The starting design is a nanobody aimed at a PIN domain-containing protein from Alphaproteobacteria. All structures and binding effects described here are predicted by computation, not measured.

Target sequence: MRCGVATSRPFFDTNVLVYLIASESARAQRSAAIMAAGGCVSVQVLNEFVSVTRRKQSLDWDAVEAWLDLFRSDLTVVPMTSETQARATAIARRRQINIYDATILAAAEQAGCDVVFTEDLQHGQVIGGLTIRNPFLDP

Starting nanobody: QVQLQESGGGLVQPGGSLRLSCAASGDIFDFLITGWYRQSPGKQRELVATILIGFGLSHVYSVKGRFTISRENAKNAWYLQMNSLKPEDTGVYYCHALSKGGTLSWGQGTQVTVSS

Backbone model:
């Protein structure tokens, strides 16, 4: 009854997903570990995954689709609406951060997340109800 | 090249169980994702279950809750245990594998029919 809801509701930034396919085993293992109980991503994160893996890792479309199928099946994909965008703009203005980071925060709020796993904001920072964590700082 | 072959399909009554097997041969090491898709008549192929393999850890992601995927490394095989089967589970089940090099492989498919 409490599967996936009883502990924490994490949101994953794009690099968490990208490291799963990279050659560096420590980061891939860490990404897999934090995703093991599920969590959330946004449509923006999935689009960024496609962009990065097509351009930087040269994955073909069949491989990208296999990864997307896995992500869509095991994660909650947060839709991006005009309300999400309006909230992202408000966060970007108030916190003086770029719109793409603010959109991650808005989507995480929309999904009811309590933690955002990312390298792009300060580890340990609390923004609204969200704790920012860089999972790749741990030994 | 990797060759994938499914087995274990068949006719089963509602509420029953089946275990599908996928045997891999050829250049079969370094899989990152292994899993199962199904295709019902007139519908698009859909993911049923998948398992992420990597770097000494395995993560099992089951799409349907009634199905469990598992892997047997010594035999280069993975399995789909299907319990509490329903008529809507009827279809052709395909195993698939994605290698670290980005190559996606598919099996030929095995028929599962859930009917009185």
């Amino acid at each position: 009854m409490r599967c996936g809801v009883a502990t924490s509701r994490p949101f994953f930034d794009t690099n968490v997903l990208v490291y799963l396919i990279a050659s560096e085993s420590a980061r891939a293992q860490r990404s897999a570990a934090i995703m093991a109980a599920g969590g959330c991503v946004s449509v923006q994160v999935l689009n960024e995954f496609v962009s990065v893996t097509r351009r930087k890792q040269s994955l073909d479309w069949d491989a990208v689709e296999a990864w997307l199928d896995l992500f869509r099946s095991d994660l909650t994909v947060v839709p991006m609406t005009s309300e999400t965008q309006a909230r992202a703009t408000a966060i970007a203005r108030r916190r003086q951060i770029n719109i793409y980071d603010a959109t991650i925060l808005a989507a995480a709020e929309q999904a009811g997340c309590d933690v955002v796993f990312t390298e792009d904001l300060q580890h340990g920072q609390v923004i609204g109800g969200l704790t920012i964590r860089n999972p790749f700082l741990d030994p | 090249q990797v060759q994938l072959q499914e087995s274990g399909g068949g006719l089963v009554q509602p509420g029953g169980s089946l275990r599908l097997s996928c045997a891999a041969s050829g250049d079969i090491f370094d899989f990152l994702i292994t899993g199962w898709y199904r295709q019902s008549p007139g519908k698009q192929r859909e993911l049923v279950a998948t398992i992420l393999i990597g770097f000494g850890l395995s993560h099992v992601y089951s799409v349907k809750g009634r199905f469990t995927i598992s892997r047997e490394n010594a035999k280069n095989a993975w399995y789909l245990q299907m319990n509490s089967l329903k008529p809507e589970d009827t279809g052709v089940y395909y195993c698939h594998a994605l290698s670290k090099g980005g190559t996606l492989s598919w099996g030929q498919g095995t028929q599962v029919t859930v009917s009185s």

Residues are numbered sequentially along each chain, not by an antibody scheme. The nanobody sits mainly against a target helix running through Asp62, Trp67 and Leu70. Binder Leu32 and Ile33 in CDR1, Leu52 in CDR2 and Leu98 in CDR3 gather around target Trp67, while Leu104 rests on target Asp62. From the framework, Tyr37 and Leu47 meet target Asp69, and Tyr61 meets target Asp74. Binder Phe55 and His59 reach a second patch around target Ala28, Gln29 and Ala32.

## Design 1: L32M/G54K

Binder Leu32 packs against target Trp67, while Gly54 in CDR2 has no steady partner. The L32M/G54K variant shows a large loss of predicted affinity.

No reliable pose emerges. Flexible methionine may fit the tryptophan less well than branched leucine, but this pair alone cannot show which substitution is responsible.

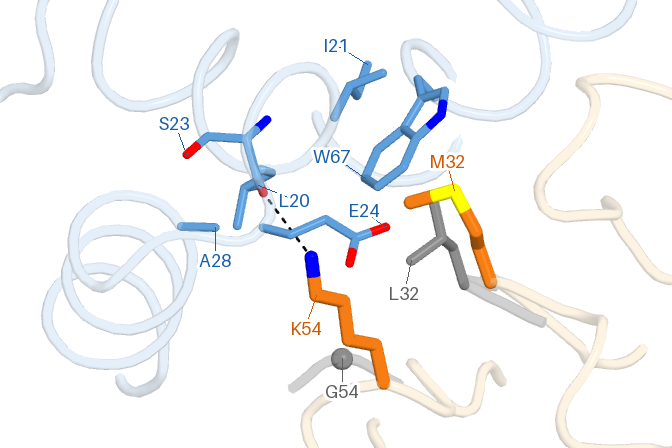
L32M/G54K near target Ser23, Glu24 and Trp67, with old side chains gray, new ones orange and target residues blue. Only one of the repeated predictions is pictured each time, with dashes for its possible hydrogen bonds; the text goes by what most predictions agree on, which may be fewer bonds.

## Design 2: G54K/G102N

Binder Gly54 again starts without a partner, and Gly102 in CDR3 only grazes target Asp60 and Ala63. Predicted binding after G54K/G102N is better than that of the starting design, and this becomes the running best.

Lys54 lies against target Ser23, while Asn102 packs against target Leu59 and hydrogen-bonds to Trp67. Both add side chains where glycine offered none, so either could contribute. Lysine's acceptance here also makes Met32 the likelier problem in design 1.

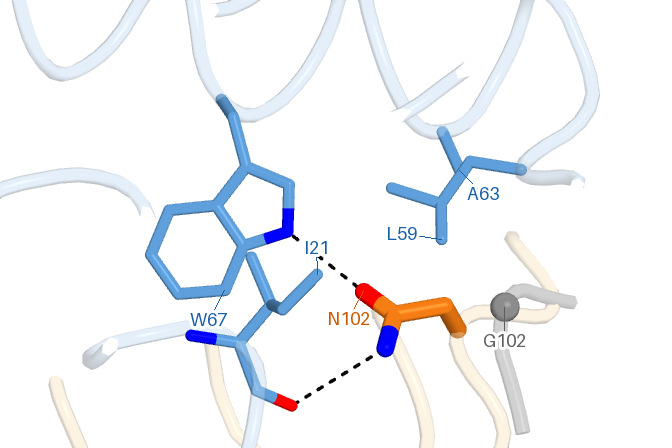
G102N beside target Ile21, Leu59, Ala63 and Trp67.

## Design 3: F55L/L104N

Binder Phe55 now covers target Leu20, Ala28, Gln29 and Ala32, and Leu104 touches target Asp62 and Ala66. Modelled binding under F55L/L104N is severely impaired.

Leu55 keeps only Gln29 and Ala32. Asn104 stays against Asp62 and hydrogen-bonds to its backbone, but leaves Ala66. The new bond apparently cannot repay the nonpolar packing lost across the two sites.

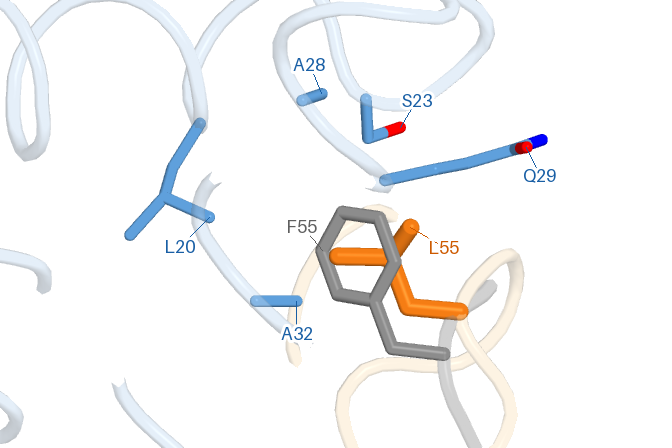
F55L beside target Leu20, Ala28, Gln29 and Ala32.

## Design 4: L32S/N102Q

Both binder positions meet target Trp67: Leu32 by packing, and Asn102, which also touches target Leu59, by a hydrogen bond. With L32S/N102Q, predicted affinity falls sharply.

The model finds no convincing placement. Serine removes most of a hydrophobic side chain, and glutamine's extra methylene may carry the amide past its partner. Either could explain the loss.

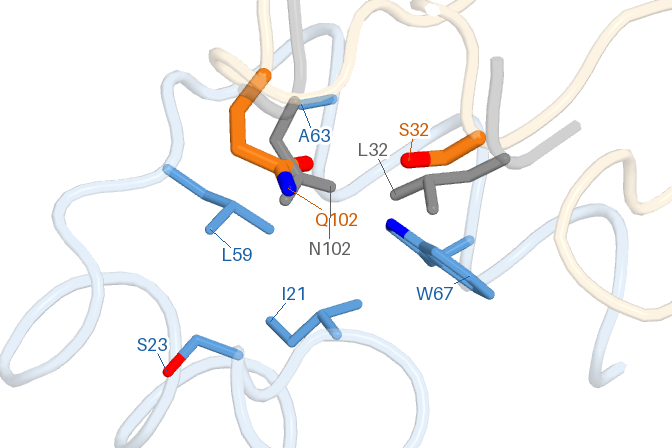
L32S/N102Q around target Ile21, Leu59 and Trp67.

## Design 5: L52F/L98R

Binder Leu52 rests on target Leu70, and Leu98 on target Ala63 and Trp67. Binding after L52F/L98R is predicted to be far worse than that of the running best.

The pose is uncertain. Phenylalanine may crowd the interface, while arginine brings a long, charged side chain to a nonpolar spot, where shedding water is costly. Their effects cannot be separated.

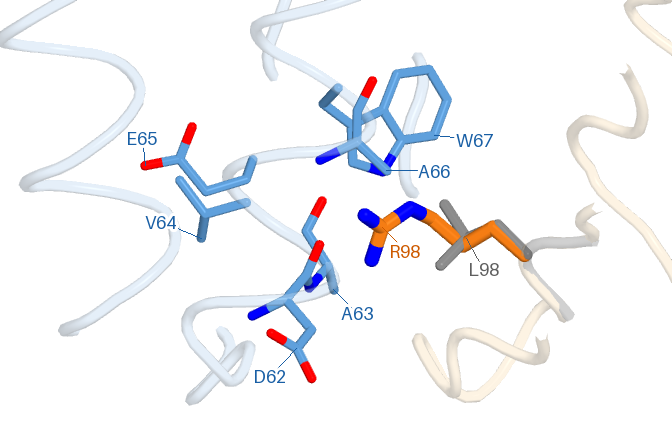
L98R overlaid on the earlier pose, near target Asp62, Ala63 and Trp67.

## Design 6: I33V/F55L

Binder Ile33 contacts target Trp67, and Phe55 spans the target patch from Leu20 to Ala32. Computed binding under I33V/F55L is impaired.

Val33 retains Trp67 and also touches target Leu70, although binder Leu52 loses that contact. Leu55 again gives up target Leu20 and Ala28. This repeated retreat suggests that a broad ring covers the patch better, though F55L is never tested alone.

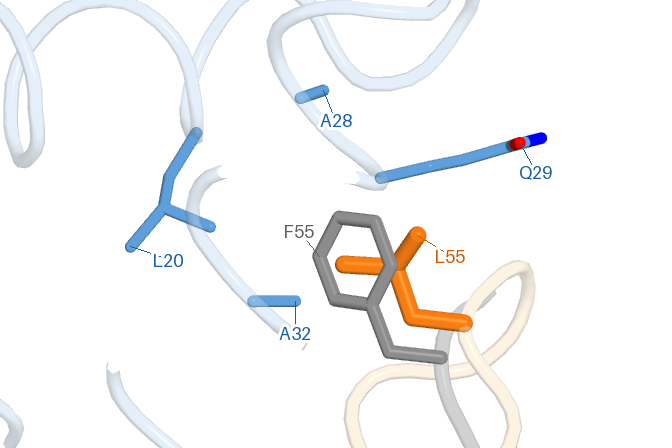
F55L with target Leu20, Ala28, Gln29 and Ala32.

## Design 7: T50A/L57V

In CDR2, Thr50 packs against target Leu70, and Leu57 against target Ala32 and Ala36. The T50A/L57V variant loses predicted affinity.

Ala50 hardly reaches Leu70, and Val57 has no stable contact. Binder Lys54 gains a hydrogen bond to the backbone of target Ala22, but Phe55 loses target Leu20 and Ala32, and Tyr61 its bond to target Asp74. Weaker packing on Leu70 is one plausible cause, as is the wider rearrangement.

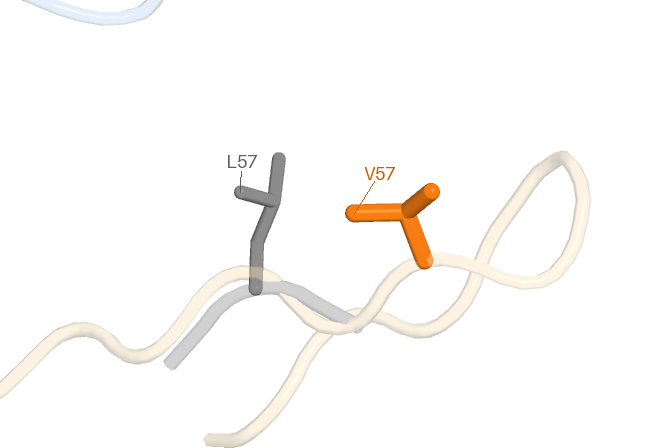
L57V with the old binder overlaid on the new pose, and no target residue close enough to draw.

## Design 8: T50E/F55Y

Binder Thr50 sits on target Leu70, and Phe55 on the patch around target Ala28. After T50E/F55Y, modelled binding is much worse than that of the running best.

No dependable pose is found. Glutamate would put a negative charge against a leucine, near target Asp69 and Asp74, and tyrosine adds a hydroxyl over a largely nonpolar surface. Both are plausible liabilities.

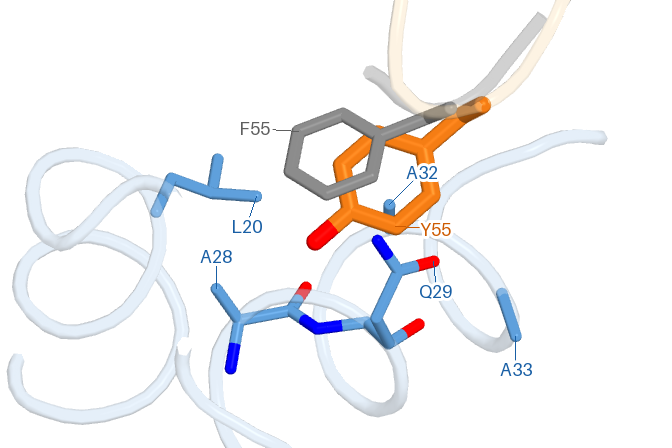
F55Y overlaid on the earlier pose, near target Leu20, Ala28, Gln29 and Ala32.

## Design 9: L57V/N102I

Binder Leu57 touches target Ala32 and Ala36, while Asn102 engages target Leu59 and Trp67. Predicted binding under L57V/N102I is greatly impaired.

The complex has no trustworthy pose. Val57 already appeared in a design with a milder loss, so suspicion falls on isoleucine, which cannot replace asparagine's hydrogen bond.

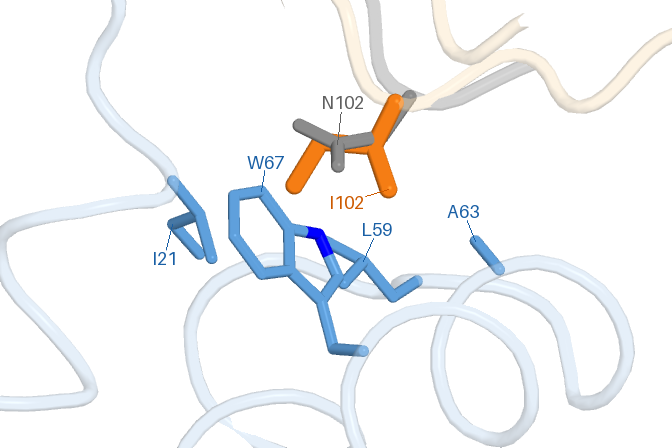
N102I overlaid on the earlier pose, near target Ile21, Leu59 and Trp67.

## Design 10: I33T/L104G

Binder Ile33 packs against target Trp67, and Leu104 against target Asp62 and Ala66. The I33T/L104G variant suffers a large drop in computed affinity.

The model cannot place it confidently. Threonine brings a hydroxyl into the hydrophobic cluster, and glycine removes a side chain altogether. Together they probably weaken the hold on this helix.

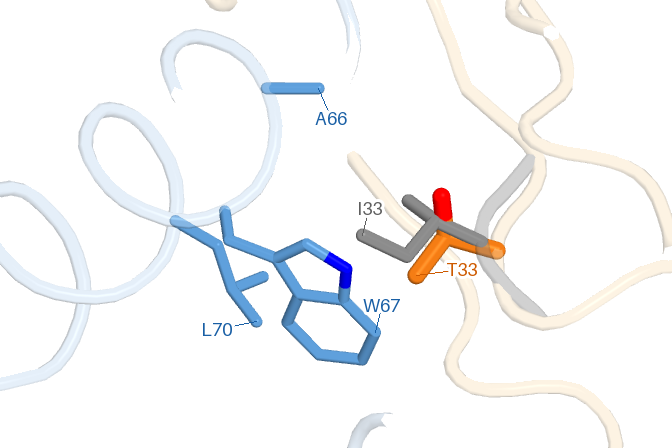
I33T overlaid on the earlier pose, near target Ala66, Trp67 and Leu70.

## Design 11: N102I

This substitution changes only binder Asn102, which touches target Leu59 and hydrogen-bonds to Trp67. Binding after N102I is expected to be far worse than that of the running best.

Again no reliable pose forms, so N102I alone could account for design 9. The site seems to favor a compact polar side chain. Isoleucine lacks the amide, and its branching near the backbone may also strain the loop.

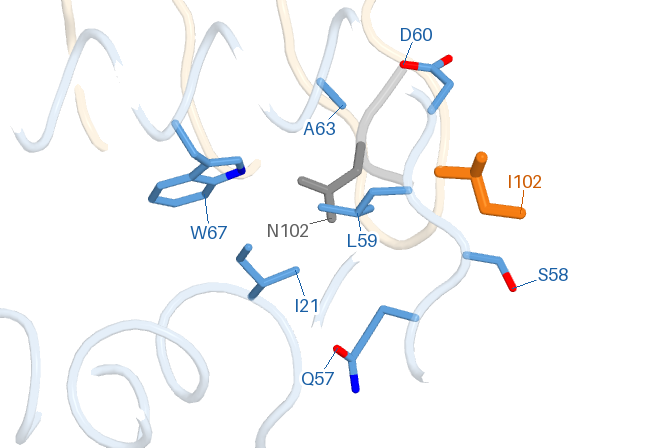
N102I among target Ile21, Leu59, Ala63 and Trp67.

## Design 12: L57N/K100S

Binder Leu57 lies on target Ala32 and Ala36, while Lys100 in CDR3 only brushes target Ile21 and Ser23. Predicted binding under L57N/K100S is improved, and this design becomes the running best.

Asn57 has no lasting contact, and Ser100 stays as marginal as the lysine. Binder Leu52 regains target Trp67, but other contacts disappear, including that of Phe55 with target Leu20. The contacts do not clearly explain the gain, though they show that Leu57's packing is dispensable here.

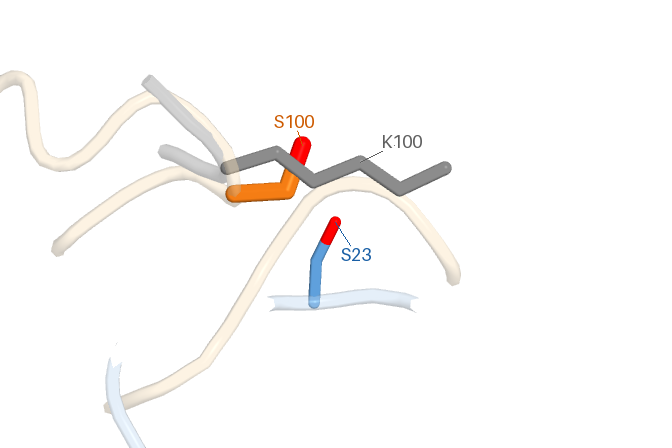
K100S near target Ser23.

## Design 13: T50Y

Binder Thr50 packs against target Leu70. The T50Y variant shows a steep loss of predicted affinity.

Tyr50 keeps Leu70, and both packs against and hydrogen-bonds to target Asp74, so the contacts alone do not explain the result. The ring may be too bulky for this site. Added contacts need not mean a better fit.

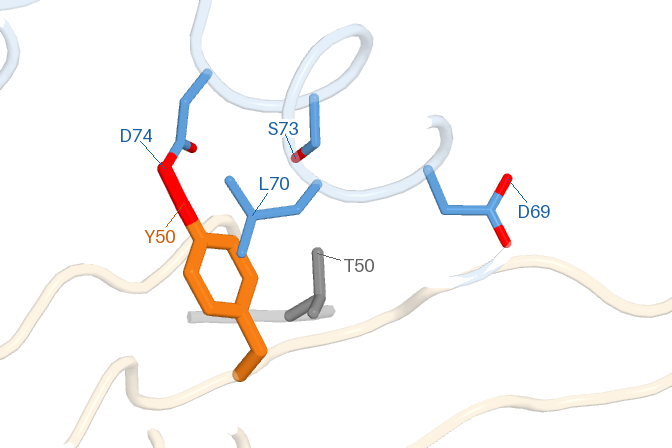
T50Y beside target Asp69, Leu70, Ser73 and Asp74.

## Design 14: I51V

Binder Ile51 in CDR2 makes only glancing contact with target Leu70. Modelled binding after I51V is better than that of the running best, and the substitution is carried forward.

Val51 is just as peripheral, and no other contact changes. The smaller side chain might help CDR2 settle, but the interface offers no direct explanation.

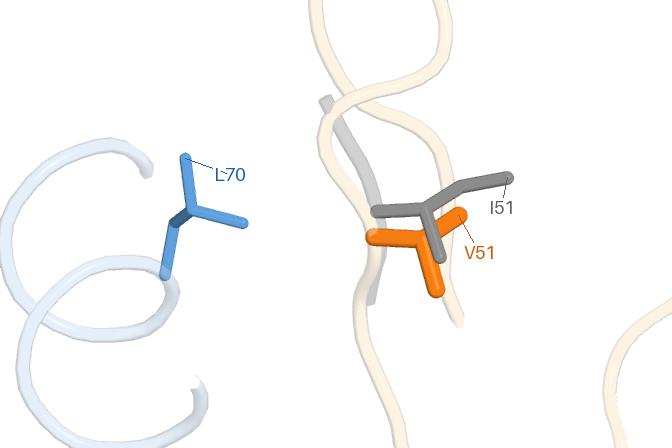
I51V near target Leu70.

## Design 15: S100T

Binder Ser100 now skims target Ser23 and Glu24. Predicted binding under S100T is essentially preserved, and the running best keeps its serine.

Thr100 skims the same residues. At the rim of the interface, an extra methyl group probably has little to press against or disturb.

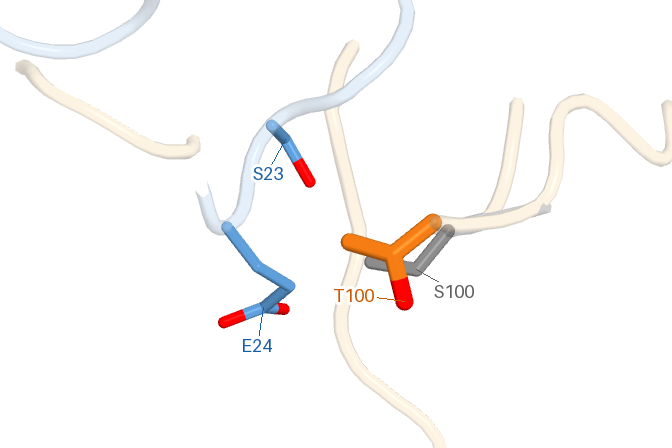
S100T near target Ser23 and Glu24.

## Design 16: L32G/I33L

Binder Leu32 packs against target Trp67, and Ile33 against both Trp67 and Leu70. With L32G/I33L, computed affinity drops heavily.

Gly32 has no steady contact, Leu33 only grazes target Ala66 and Leu70, and the pose shifts. Binder Leu52 trades target Leu70 for Leu20. Lys54 finds target Ala22 and Ala28, but loses Ser23 and a salt bridge to Glu24. The CDR1 pair probably helps position the whole nanobody by holding Trp67.

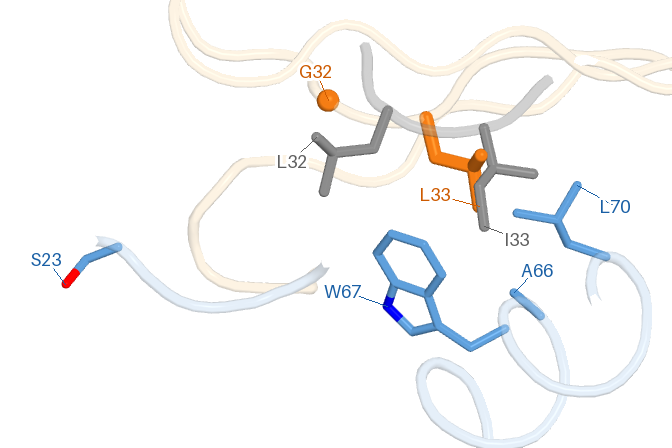
L32G/I33L near target Ala66, Trp67 and Leu70.

## The overall best design

Design 14 is the overall best, carrying I51V/G54K/L57N/K100S/G102N. It is predicted to bind far better than the starting design, and its interface is modelled with confidence.

Final nanobody: QVQLQESGGGLVQPGGSLRLSCAASGDIFDFLITGWYRQSPGKQRELVATVLIKFGNSHVYSVKGRFTISRENAKNAWYLQMNSLKPEDTGVYYCHALSSGNTLSWGQGTQVTVSS

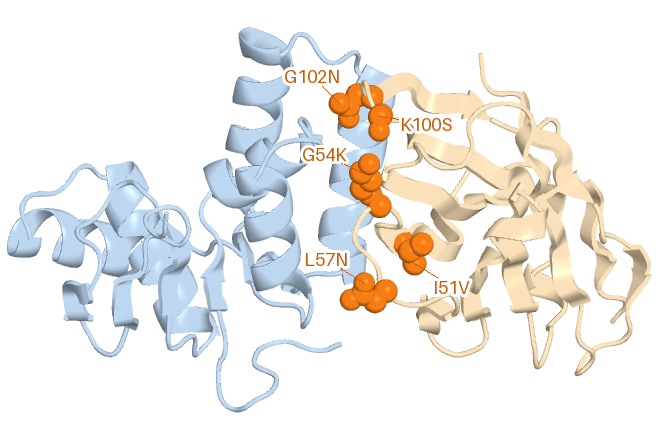
The final complex, with the target pale blue, the binder pale orange and side chains that differ from the start as orange spheres.

## What this target wants

The predictions favor a hydrophobic core around target Trp67 and Leu70, formed by binder Leu32, Ile33, Leu52 and Leu98, with the modestly sized Thr50 alongside. Binder Phe55 covers target Ala28, Gln29 and Ala32, Leu104 rests on target Asp62, and framework Tyr37 and Leu47 meet target Asp69. Most substitutions in these regions came in pairs, so individual requirements remain inferences.

Around that core, the models favor specific polar partners. Binder Asn102 hydrogen-bonds to target Trp67 and the backbone of Ile21 while touching Leu59, and Lys54 forms a salt bridge with target Glu24. Valine is preferred to isoleucine at binder position 51, and small polar residues are accepted at 57 and 100. Binder Asp30 lies near the like-charged target Glu24, a possible repulsion that remains untested.

The predictions argue most directly against isoleucine at binder position 102 and tyrosine at 50. More tentatively, they discourage shrinking Phe55 or Leu104, and stripping side chains from the cluster around target Trp67 or adding charge or bulk to it.